The residue that stands out at this site is a tryptophan near the far end of the target's helical stretch, a broad aromatic surface set among greasy side chains and a good many charged ones. The target is a DUF2508 domain-containing protein from Paenibacillus, and the binder is an antibody Fv with two chains, VH and VL. Every structure and every outcome below was computed; nothing here was measured at the bench.

Target sequence: MEYKRELYAEVVNALKEWERARIAFQEAVGHDEVDVAIYTLEAAERRYQIQLKAAKQAQVDWDAFRNGSYFGESS

Starting Fv, VH then VL: VH: QVQLVQSGAEVKKPGASVKVSCKASGYDSFSYVVNWVRQATGQGLEWMGGMIIILGETGYAQKFQGRVTMTTNTAISTAYMELSSLRSEDTAVYYCVRLEYLLRRRKLLELFDPWGQGTLVTVSS VL: QSVLTQPPSASGTPGQRVTISCSGSSSKTGRYIISWYQQLPGTAPKLLIYSNNNRASGVPDRFSGSKSGTSASLAIGGLQSEDEADYYCAALGYRISYYAVFGGGTRLTVL

Predicted complex (target, then binder):
């Protein structure tokens, strides 16, 4: 059963989108771009929290799924 | 509330390594980012690096590249910082701290909170 | 070494208002968002001000923060003896959780 892996993948995707939204907000210039970036950032943060909560309730083991993907061999 | 509790003081000889632990207690304490900051006696705060826990992604200050390794064991909510090839100038208090990003009232909040209590590492011959 | 410049010391007498500055160079990759930390002797730093001008929970309203361009200030009104501490500003780079800059710190003495 790959249900826990799918939940982890959704958390990772949501976190990456949240990071991109945060970068876009920091780089936005002008009122309209800042305004759009704020709404995008808020939506991404909320989606991340929703996915994180689902993964925690399903007892996803972060160590089991994140190994090698972003740590490299030194972690 | 979230609390960060660090391992006890250590005394090391030059050339050795040290691994400081940082255990989070409270709900969702390690859900995003942990950072490590050190402070030599009578000196200011020096950022060493950080880790995005869910991703396992790390970033180290250039000064520490090649000597520092940050890892976690999320099953026990514990982060680790290992510093190798110790020198006397590495004598300092080492803090773990959560970096939090929040969007509130159309403002991006970026803050270090909470801090661990600190771990004194003394490097002497 | 810090890229945020703070005066190394500041002083005042009880009841006075003291201002601590934090100056930095602009980042081409993001907005500066400044936070302030109080470190009492022998303790870990504690969050005082976040997002330039918001007080952390439990922080008295005599503490205030402001920012104009690349310069930020922490103001402490109605100075009290317990305000004697080291104060640090910090900024985050846009490459996230990997990059943080602390000011050199300001030692506040209450005379």
């Amino acid at each position: 059963m790959e249900y826990k892996r799918e939940l982890y993948a959704e958390v990772v995707n949501a976190l990456k989108e949240w990071e991109r939204a945060r970068i876009a907000f920091q780089e936005a210039v002008g009122h309209d771009e800042v305004d759009v970036a704020i709404y995008t950032l808020e939506a991404a943060e909320r989606r991340y929290q929703i996915q994180l909560k689902a993964a925690k309730q399903a007892q996803v083991d972060w160590d089991a799924f994140r190994n090698g993907s972003y740590f490299g061999e030194s972690s | 509330q979230v609390q960060l509790v660090q391992s006890g003081a250590e005394v090391k000889k030059p050339g050795a390594s040290v691994k400081v632990s940082c255990k989070a207690s409270g709900y969702d304490s390690f859900s995003y980012v942990v950072n490590w900051v050190r402070q030599a006696t009578g000196q200011g705060l020096e950022w060493m690096g950080g880790m995005i826990i869910i991703l396992g992604e790390t970033g180290y200050a250039q000064k520490f590249q090649g000597r520092v390794t940050m890892t976690t064991n999320t099953a026990i909510s514990t982060a680790y910082m290992e510093l190798s090839s110790l020198r006397s100038e590495d004598t300092a208090v080492y803090y773990c701290v959560r970096l939090e990003y929040l969007l509130r009232r159309r403002k991006l909040l970026e803050l270090f909170d909470p801090w661990g209590q600190g771990t004194l590492v003394t490097v002497s011959s | 070494q810090s890229v945020l410049t703070q005066p190394p010391s500041a002083s005042g007498t009880p009841g006075q208002r003291v201002t601590i500055s934090c100056s930095g160079s602009s980042s081409k990759t993001g907005r500066y968002i400044i936070s302030w930390y109080q470190q009492l002797p022998g303790t870990a730093p504690k969050l005082l001000i976040y997002s330039n001008n918001n007080r952390a929970s439990g922080v008295p309203d005599r503490f205030s923060g402001s920012k104009s361009g690349t310069s930020a200030s922490l103001a402490i009104g109605g100075l009290q003896s317990e305000d004697e501490a080291d104060y640090y500003c910090a900024a985050l780079g846009y490459r996230i959780s990997y990059y943080a800059v602390f000011g050199g710190g300001t030692r506040l003495t209450v005379l």

Numbering is sequential along each chain. That tryptophan is target Trp62. In the starting model, VH Ile54 and VH Thr74 packed against it, while the CDR-H3 loop lay along target Arg22, Phe25, Ile38 and Leu41. Each mutant below is compared with the best design so far, which at the outset is the starting Fv.

The first substitution was VH K107Q, in CDR-H3. The mutant's predicted grip on the target was no tighter or looser than before, so the starting Fv stayed the reference. Lys107 had no steady contact with the target, and neither did Gln107. That probably explains the flat result: a charge was removed where it wasn't doing visible work.

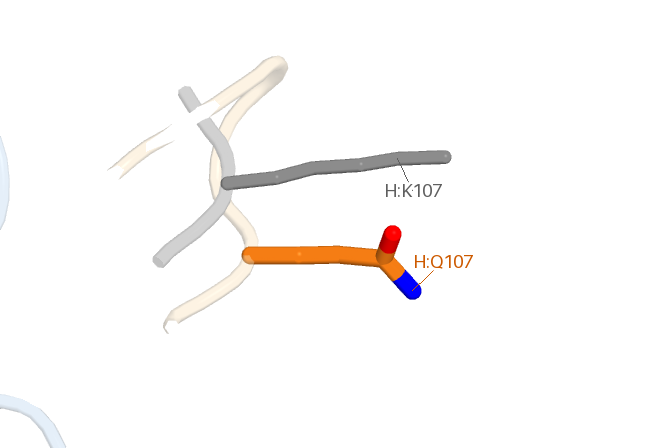
Close-up of VH K107Q, with the old side chain in gray, the new one in orange and the target's residues in blue where any are close enough to draw (here none is). These views use one predicted model apiece and draw its polar contacts as dashes; the text follows the consensus of the predictions, so the two can differ.

Next came VH Y101W, also in CDR-H3. With it, the binder was predicted to bind the target more avidly, and the mutant became the best design so far. Tyr101 had packed against target Arg22; Trp101 packed against target Trp18 and Glu19 instead. Nearby, VL Leu92 now packed against Arg22 and the backbone of VL Gly93 hydrogen-bonded to it. A likely reason is the larger aromatic surface offered to Trp18.

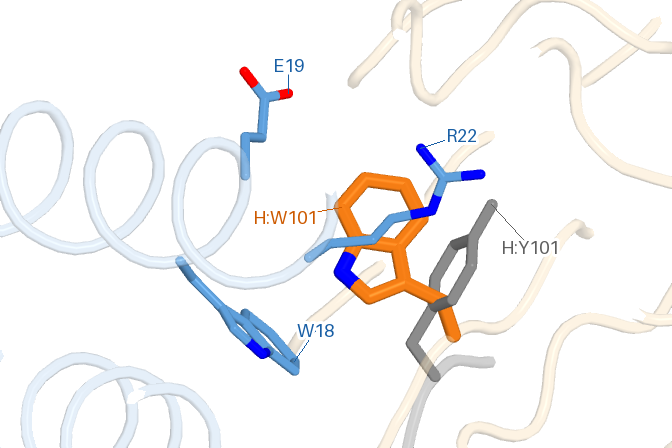
Close-up of VH Y101W with target Trp18, Glu19 and Arg22.

VL Y94R changed a CDR-L3 residue. Looking at this one, the predicted binding verdict was neutral, and the best design so far was kept. Tyr94 had packed against target Glu27. Arg94 made a salt bridge with Glu27, packed against Ile23 and hydrogen-bonded to Arg22 through its backbone. Elsewhere, though, VH Arg104 lost its salt bridge with target Glu45, and VH Trp101 no longer packed against Glu19. My inference is that the new charge pairing was offset by those losses.

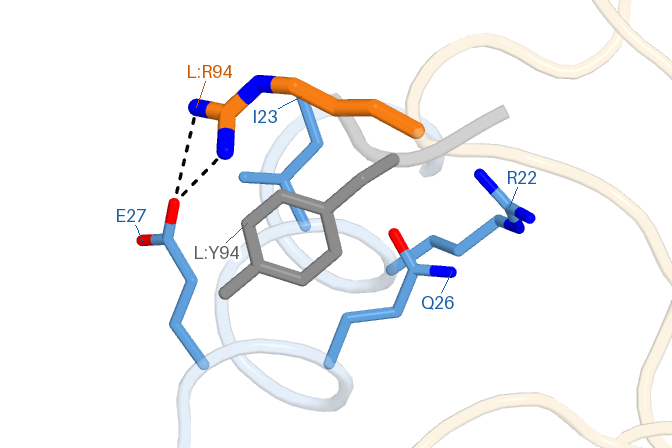
Close-up of VL Y94R with target Arg22, Ile23, Gln26 and Glu27.

The next mutant paired VH W101Y + VL I96S, putting the original tyrosine back while trimming a CDR-L3 side chain. Next to the best design so far, it was predicted to bind the target equally well, so nothing was carried forward. Tyr101 packed against target Trp18 and Arg22, where Trp101 had used Trp18 and Glu19. VL residue 96 sat only loosely near Arg22, as Ile or as Ser. The Arg22 contacts of VL Leu92 and Gly93 disappeared. Tyr still offers Trp18 an aromatic ring, which may be why little changed, but the pairing means neither substitution was tested alone.

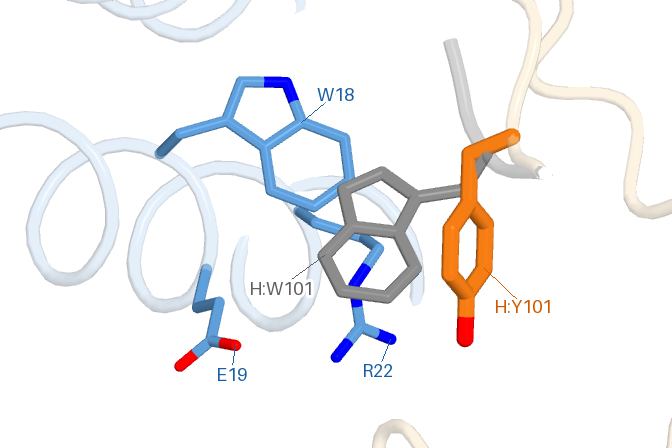
Close-up of VH W101Y with target Trp18, Glu19 and Arg22.

VH E100A + VL R31K followed, one change in CDR-H3 and one in CDR-L1. With both applied, predicted binding went down, and the mutant was dropped. VH residue 100 had no steady target contact before or after. VL Arg31 had packed against target Glu27, and its side chain had hydrogen-bonded to the backbone of Gln26 and Glu27; Lys31 kept none of this. The VH Arg104–Glu45 salt bridge went too. Losing those polar contacts probably contributed, but the pair can't be split from this result.

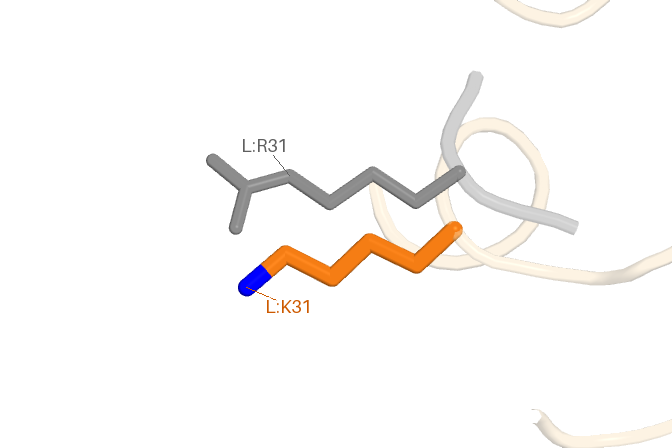
Close-up of VL R31K, the old binder laid onto the new pose, with no target residue close enough to be drawn.

VL G93D placed an acid in CDR-L3. This mutant's predicted grip was far tighter than before, and it became the best design so far. The contacts don't account for a gain that large. Gly93 gave up its backbone hydrogen bond to target Arg22, and Asp93 had no steady contact of its own. The VH Arg104–Glu45 salt bridge was lost as well. On the other side of the ledger, VH Tyr32 in CDR-H1 now packed against target Leu15 and Glu19 and hydrogen-bonded to Glu19.

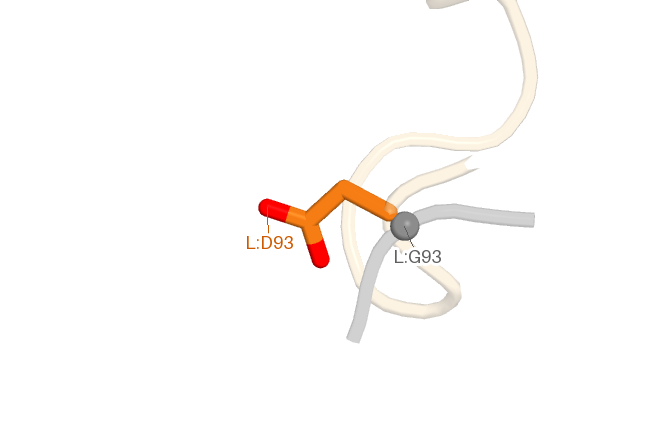
Close-up of VL G93D, with no target residue close enough to be drawn.

Then came VH F30R + VH I54L, in CDR-H1 and CDR-H2. With this pair, the binder was predicted to bind the target far less avidly, so the best design so far stood. Phe30 had packed against target Trp62; Arg30 only hovered near Glu45 and Gln49. Ile54 had packed against Val11, Leu15, Tyr48 and Trp62, with a backbone hydrogen bond to Tyr8. Leu54 kept only Tyr48 and Trp62. Trading a greasy ring for a charge beside Trp62 plausibly hurt, but the share due to each substitution is unknown.

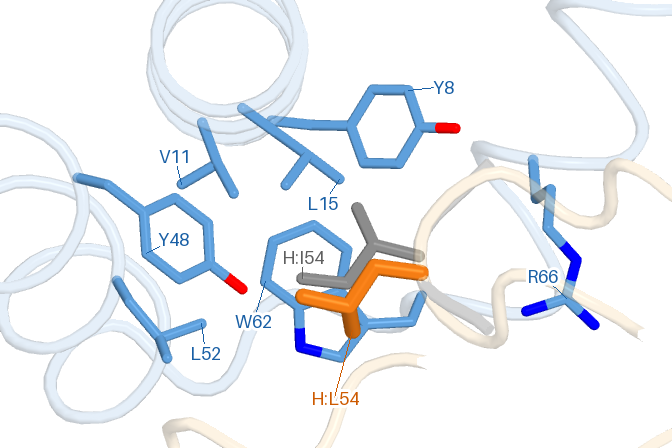
Close-up of VH I54L with target Tyr8, Val11, Leu15, Tyr48, Leu52, Trp62 and Arg66.

VH I52E + VH L55R changed two CDR-H2 residues at once. Looking at this pair, the predicted verdict was favorable, and the mutant became the best design so far. Ile52 had been only loosely near target Leu15 and Glu19; Glu52 packed against Leu15. Leu55 had packed against Val12, Leu15 and Lys16; Arg55 kept the first two and added a salt bridge with Glu19. That pairing of opposite charges is the likeliest visible reason, though the two substitutions were never separated. VH Tyr32 also moved, giving up Leu15, Trp18 and Glu19 and packing against Leu52.

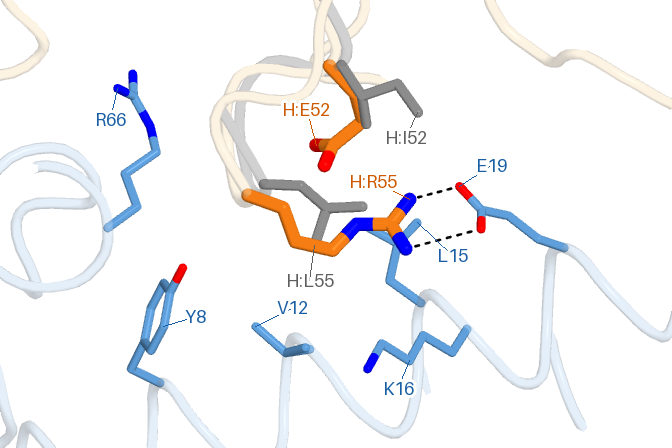
Close-up of VH L55R and VH I52E with target Tyr8, Val12, Leu15, Lys16, Glu19 and Arg66.

VH E110D + VL R31Y came next. Next to the best design so far, this mutant was predicted to bind the target worse, and it was not kept. Glu110, in CDR-H3, had hydrogen-bonded to target Gln26; Asp110 had no steady contact. VL residue 31 was out of contact both as Arg and as Tyr. The shorter acid may simply not have reached Gln26, but again the changes came together.

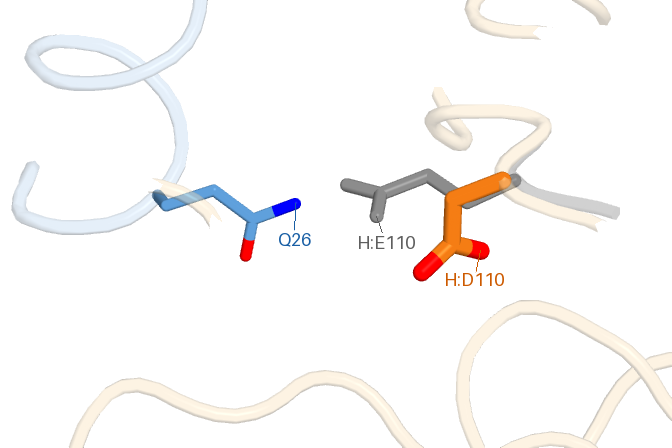
Close-up of VH E110D with target Gln26.

VH I54Q + VH R106N was another pair. With it applied, predicted binding went down sharply, and the best design so far stayed. Ile54 still had the greasy contacts and the Tyr8 hydrogen bond described above, and Arg106, in CDR-H3, made a salt bridge with target Asp35 and packed against Ile38. The mutant's modelled pose was too uncertain to read new contacts from. Putting a polar amide in a greasy spot and removing a charge that faced Asp35 are both plausible causes, and they can't be told apart here.

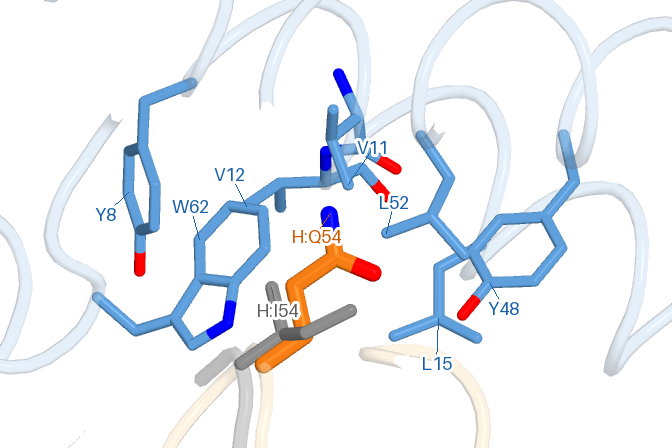
Close-up of VH I54Q, laid onto the earlier design's pose, with target Tyr8, Val11, Val12, Leu15, Tyr48, Leu52 and Trp62.

VH L108F enlarged a CDR-H3 side chain. This mutant's predicted grip was looser than before, and it was set aside. Leu108 had packed against target Arg22, Phe25, Gln26 and Leu41; Phe108 kept only Phe25 and Leu41. The bulkier ring probably fitted this spot less well.

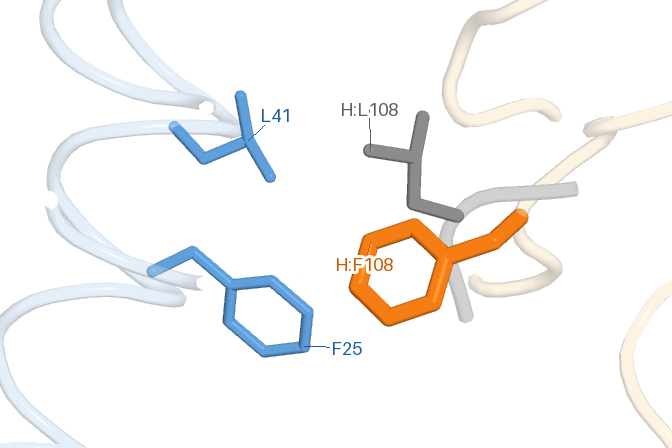
Close-up of VH L108F, the old binder laid onto the new pose, with target Phe25 and Leu41.

VH I54V tested residue 54 by itself. With it, the binder was predicted to bind the target less avidly, so Ile54 remained. Val54 kept the backbone hydrogen bond to target Tyr8 and its packing against Leu15 and Trp62, but lost Val11 and Tyr48. Val is one carbon smaller than Ile, which likely left less surface to bury.

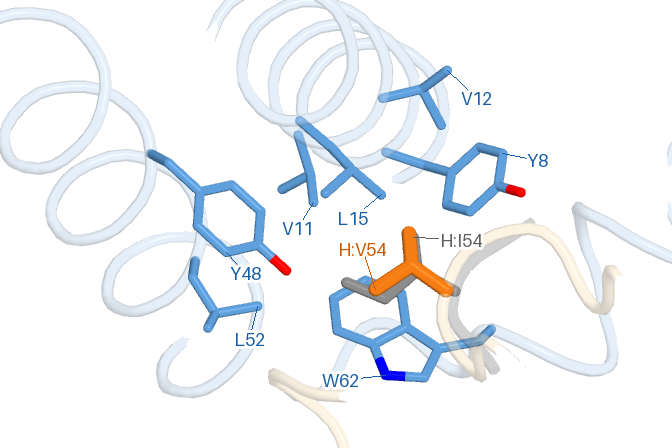
Close-up of VH I54V with target Tyr8, Val11, Val12, Leu15, Tyr48, Leu52 and Trp62.

VH W101D swapped the CDR-H3 aromatic for an acid. Looking at this one, the predicted verdict was unfavorable, and Trp101 was retained. Trp101 had been packing against target Trp18 and Arg22; Asp101 made a salt bridge with Arg22 but left Trp18 uncovered. One new charge pair apparently didn't make up for the lost aromatic surface.

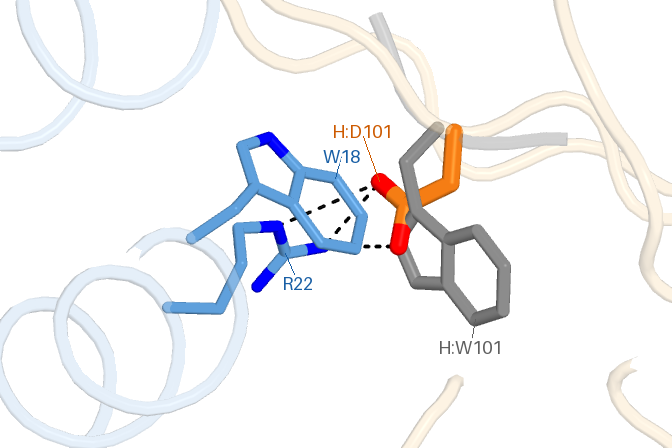
Close-up of VH W101D with target Trp18 and Arg22.

VH D28T was a CDR-H1 change. Next to the best design so far, it was predicted to bind worse, and it was not carried forward. Asp28 had been only loosely near target Lys56, whereas Thr28 packed against Lys56 and hydrogen-bonded to it. The contacts alone would suggest the opposite result. Losing a negative charge near a lysine may be part of it.

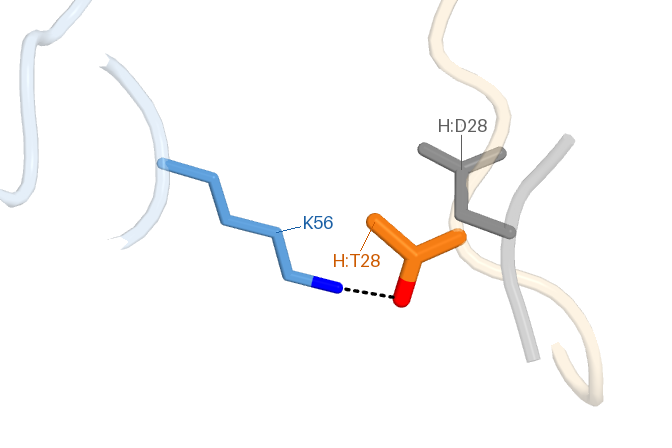
Close-up of VH D28T with target Lys56.

VH F30V revisited residue 30 on its own. With it applied, predicted binding stayed flat, and Phe30 was kept. Phe30 had packed against target Gln49 and Leu52; Val30 packed against Trp18, Tyr48 and Leu52. Both made a backbone hydrogen bond to Tyr48. One greasy side chain seems to have stood in for another.

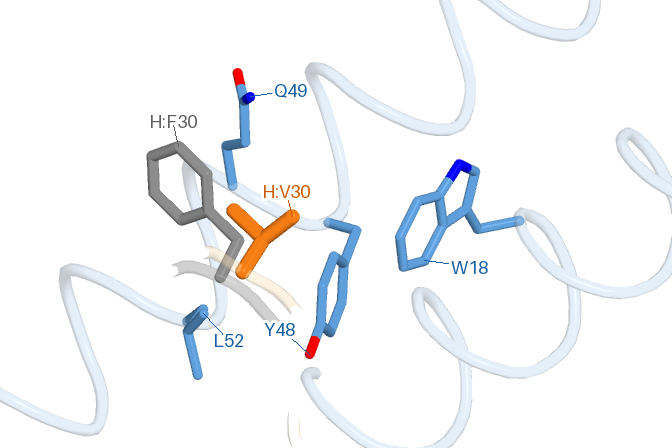
Close-up of VH F30V with target Trp18, Tyr48, Gln49 and Leu52.

Last was VL R31H. The mutant's predicted grip was no tighter or looser than before, and the best design so far stayed as it was. Neither Arg31 nor His31 had a steady target contact in this background, which fits the flat result.

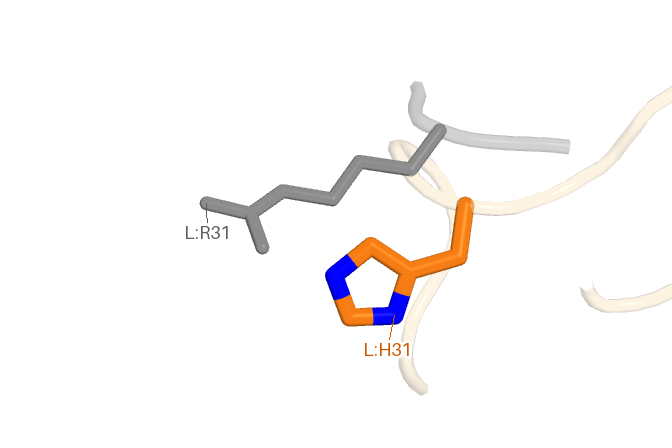
Close-up of VL R31H, the old binder laid onto the new pose, with no target residue close enough to be drawn.

The overall best was therefore the mutant carrying VH Y101W + VL G93D + VH I52E + VH L55R, predicted to bind far better than the starting Fv.

Final Fv, VH then VL: VH: QVQLVQSGAEVKKPGASVKVSCKASGYDSFSYVVNWVRQATGQGLEWMGGMEIIRGETGYAQKFQGRVTMTTNTAISTAYMELSSLRSEDTAVYYCVRLEWLLRRRKLLELFDPWGQGTLVTVSS VL: QSVLTQPPSASGTPGQRVTISCSGSSSKTGRYIISWYQQLPGTAPKLLIYSNNNRASGVPDRFSGSKSGTSASLAIGGLQSEDEADYYCAALDYRISYYAVFGGGTRLTVL

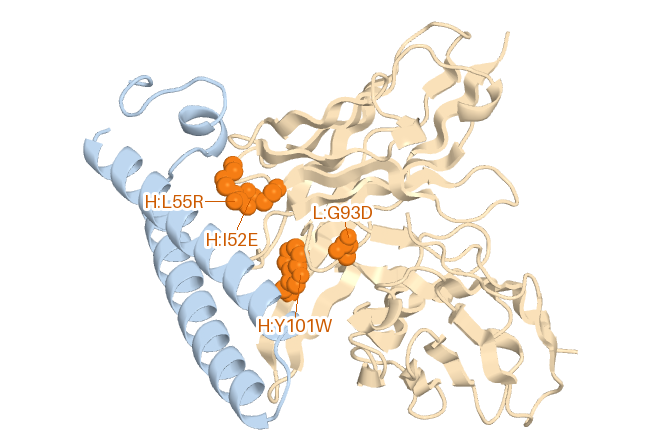
The whole final complex, with the target in pale blue, the binder in pale orange and the side chains that differ from the start as orange spheres.

So what does this target want? The predictions favored Ile at VH 54, filling the greasy patch of target Val11, Leu15, Tyr48 and Trp62. Val alone was worse there, and Leu and Gln each sat in pairs that fared far worse. VH 108 favored Leu over Phe. VH 101 wanted an aromatic against Trp18: Trp beat Tyr at first, the two came out level later alongside VL I96S, and Asp lost. VH 30 accepted Phe or Val, while Arg is suspect.

For charge, Arg at VH 55 facing Glu19 looked useful, with Glu52 sharing the credit. Asp at VH 28 was favored over Thr. Keeping Glu110 near Gln26 and Arg106 opposite Asp35 looks prudent, though both were tested only in pairs. Asp at VL 93 was strongly favored for reasons the contacts don't show. VL 94 tolerated Tyr or Arg, and VH 107 tolerated Lys or Gln. What to avoid, on these predictions, is shrinking Ile54, crowding Leu108 or giving up the aromatic at VH 101 for a charge.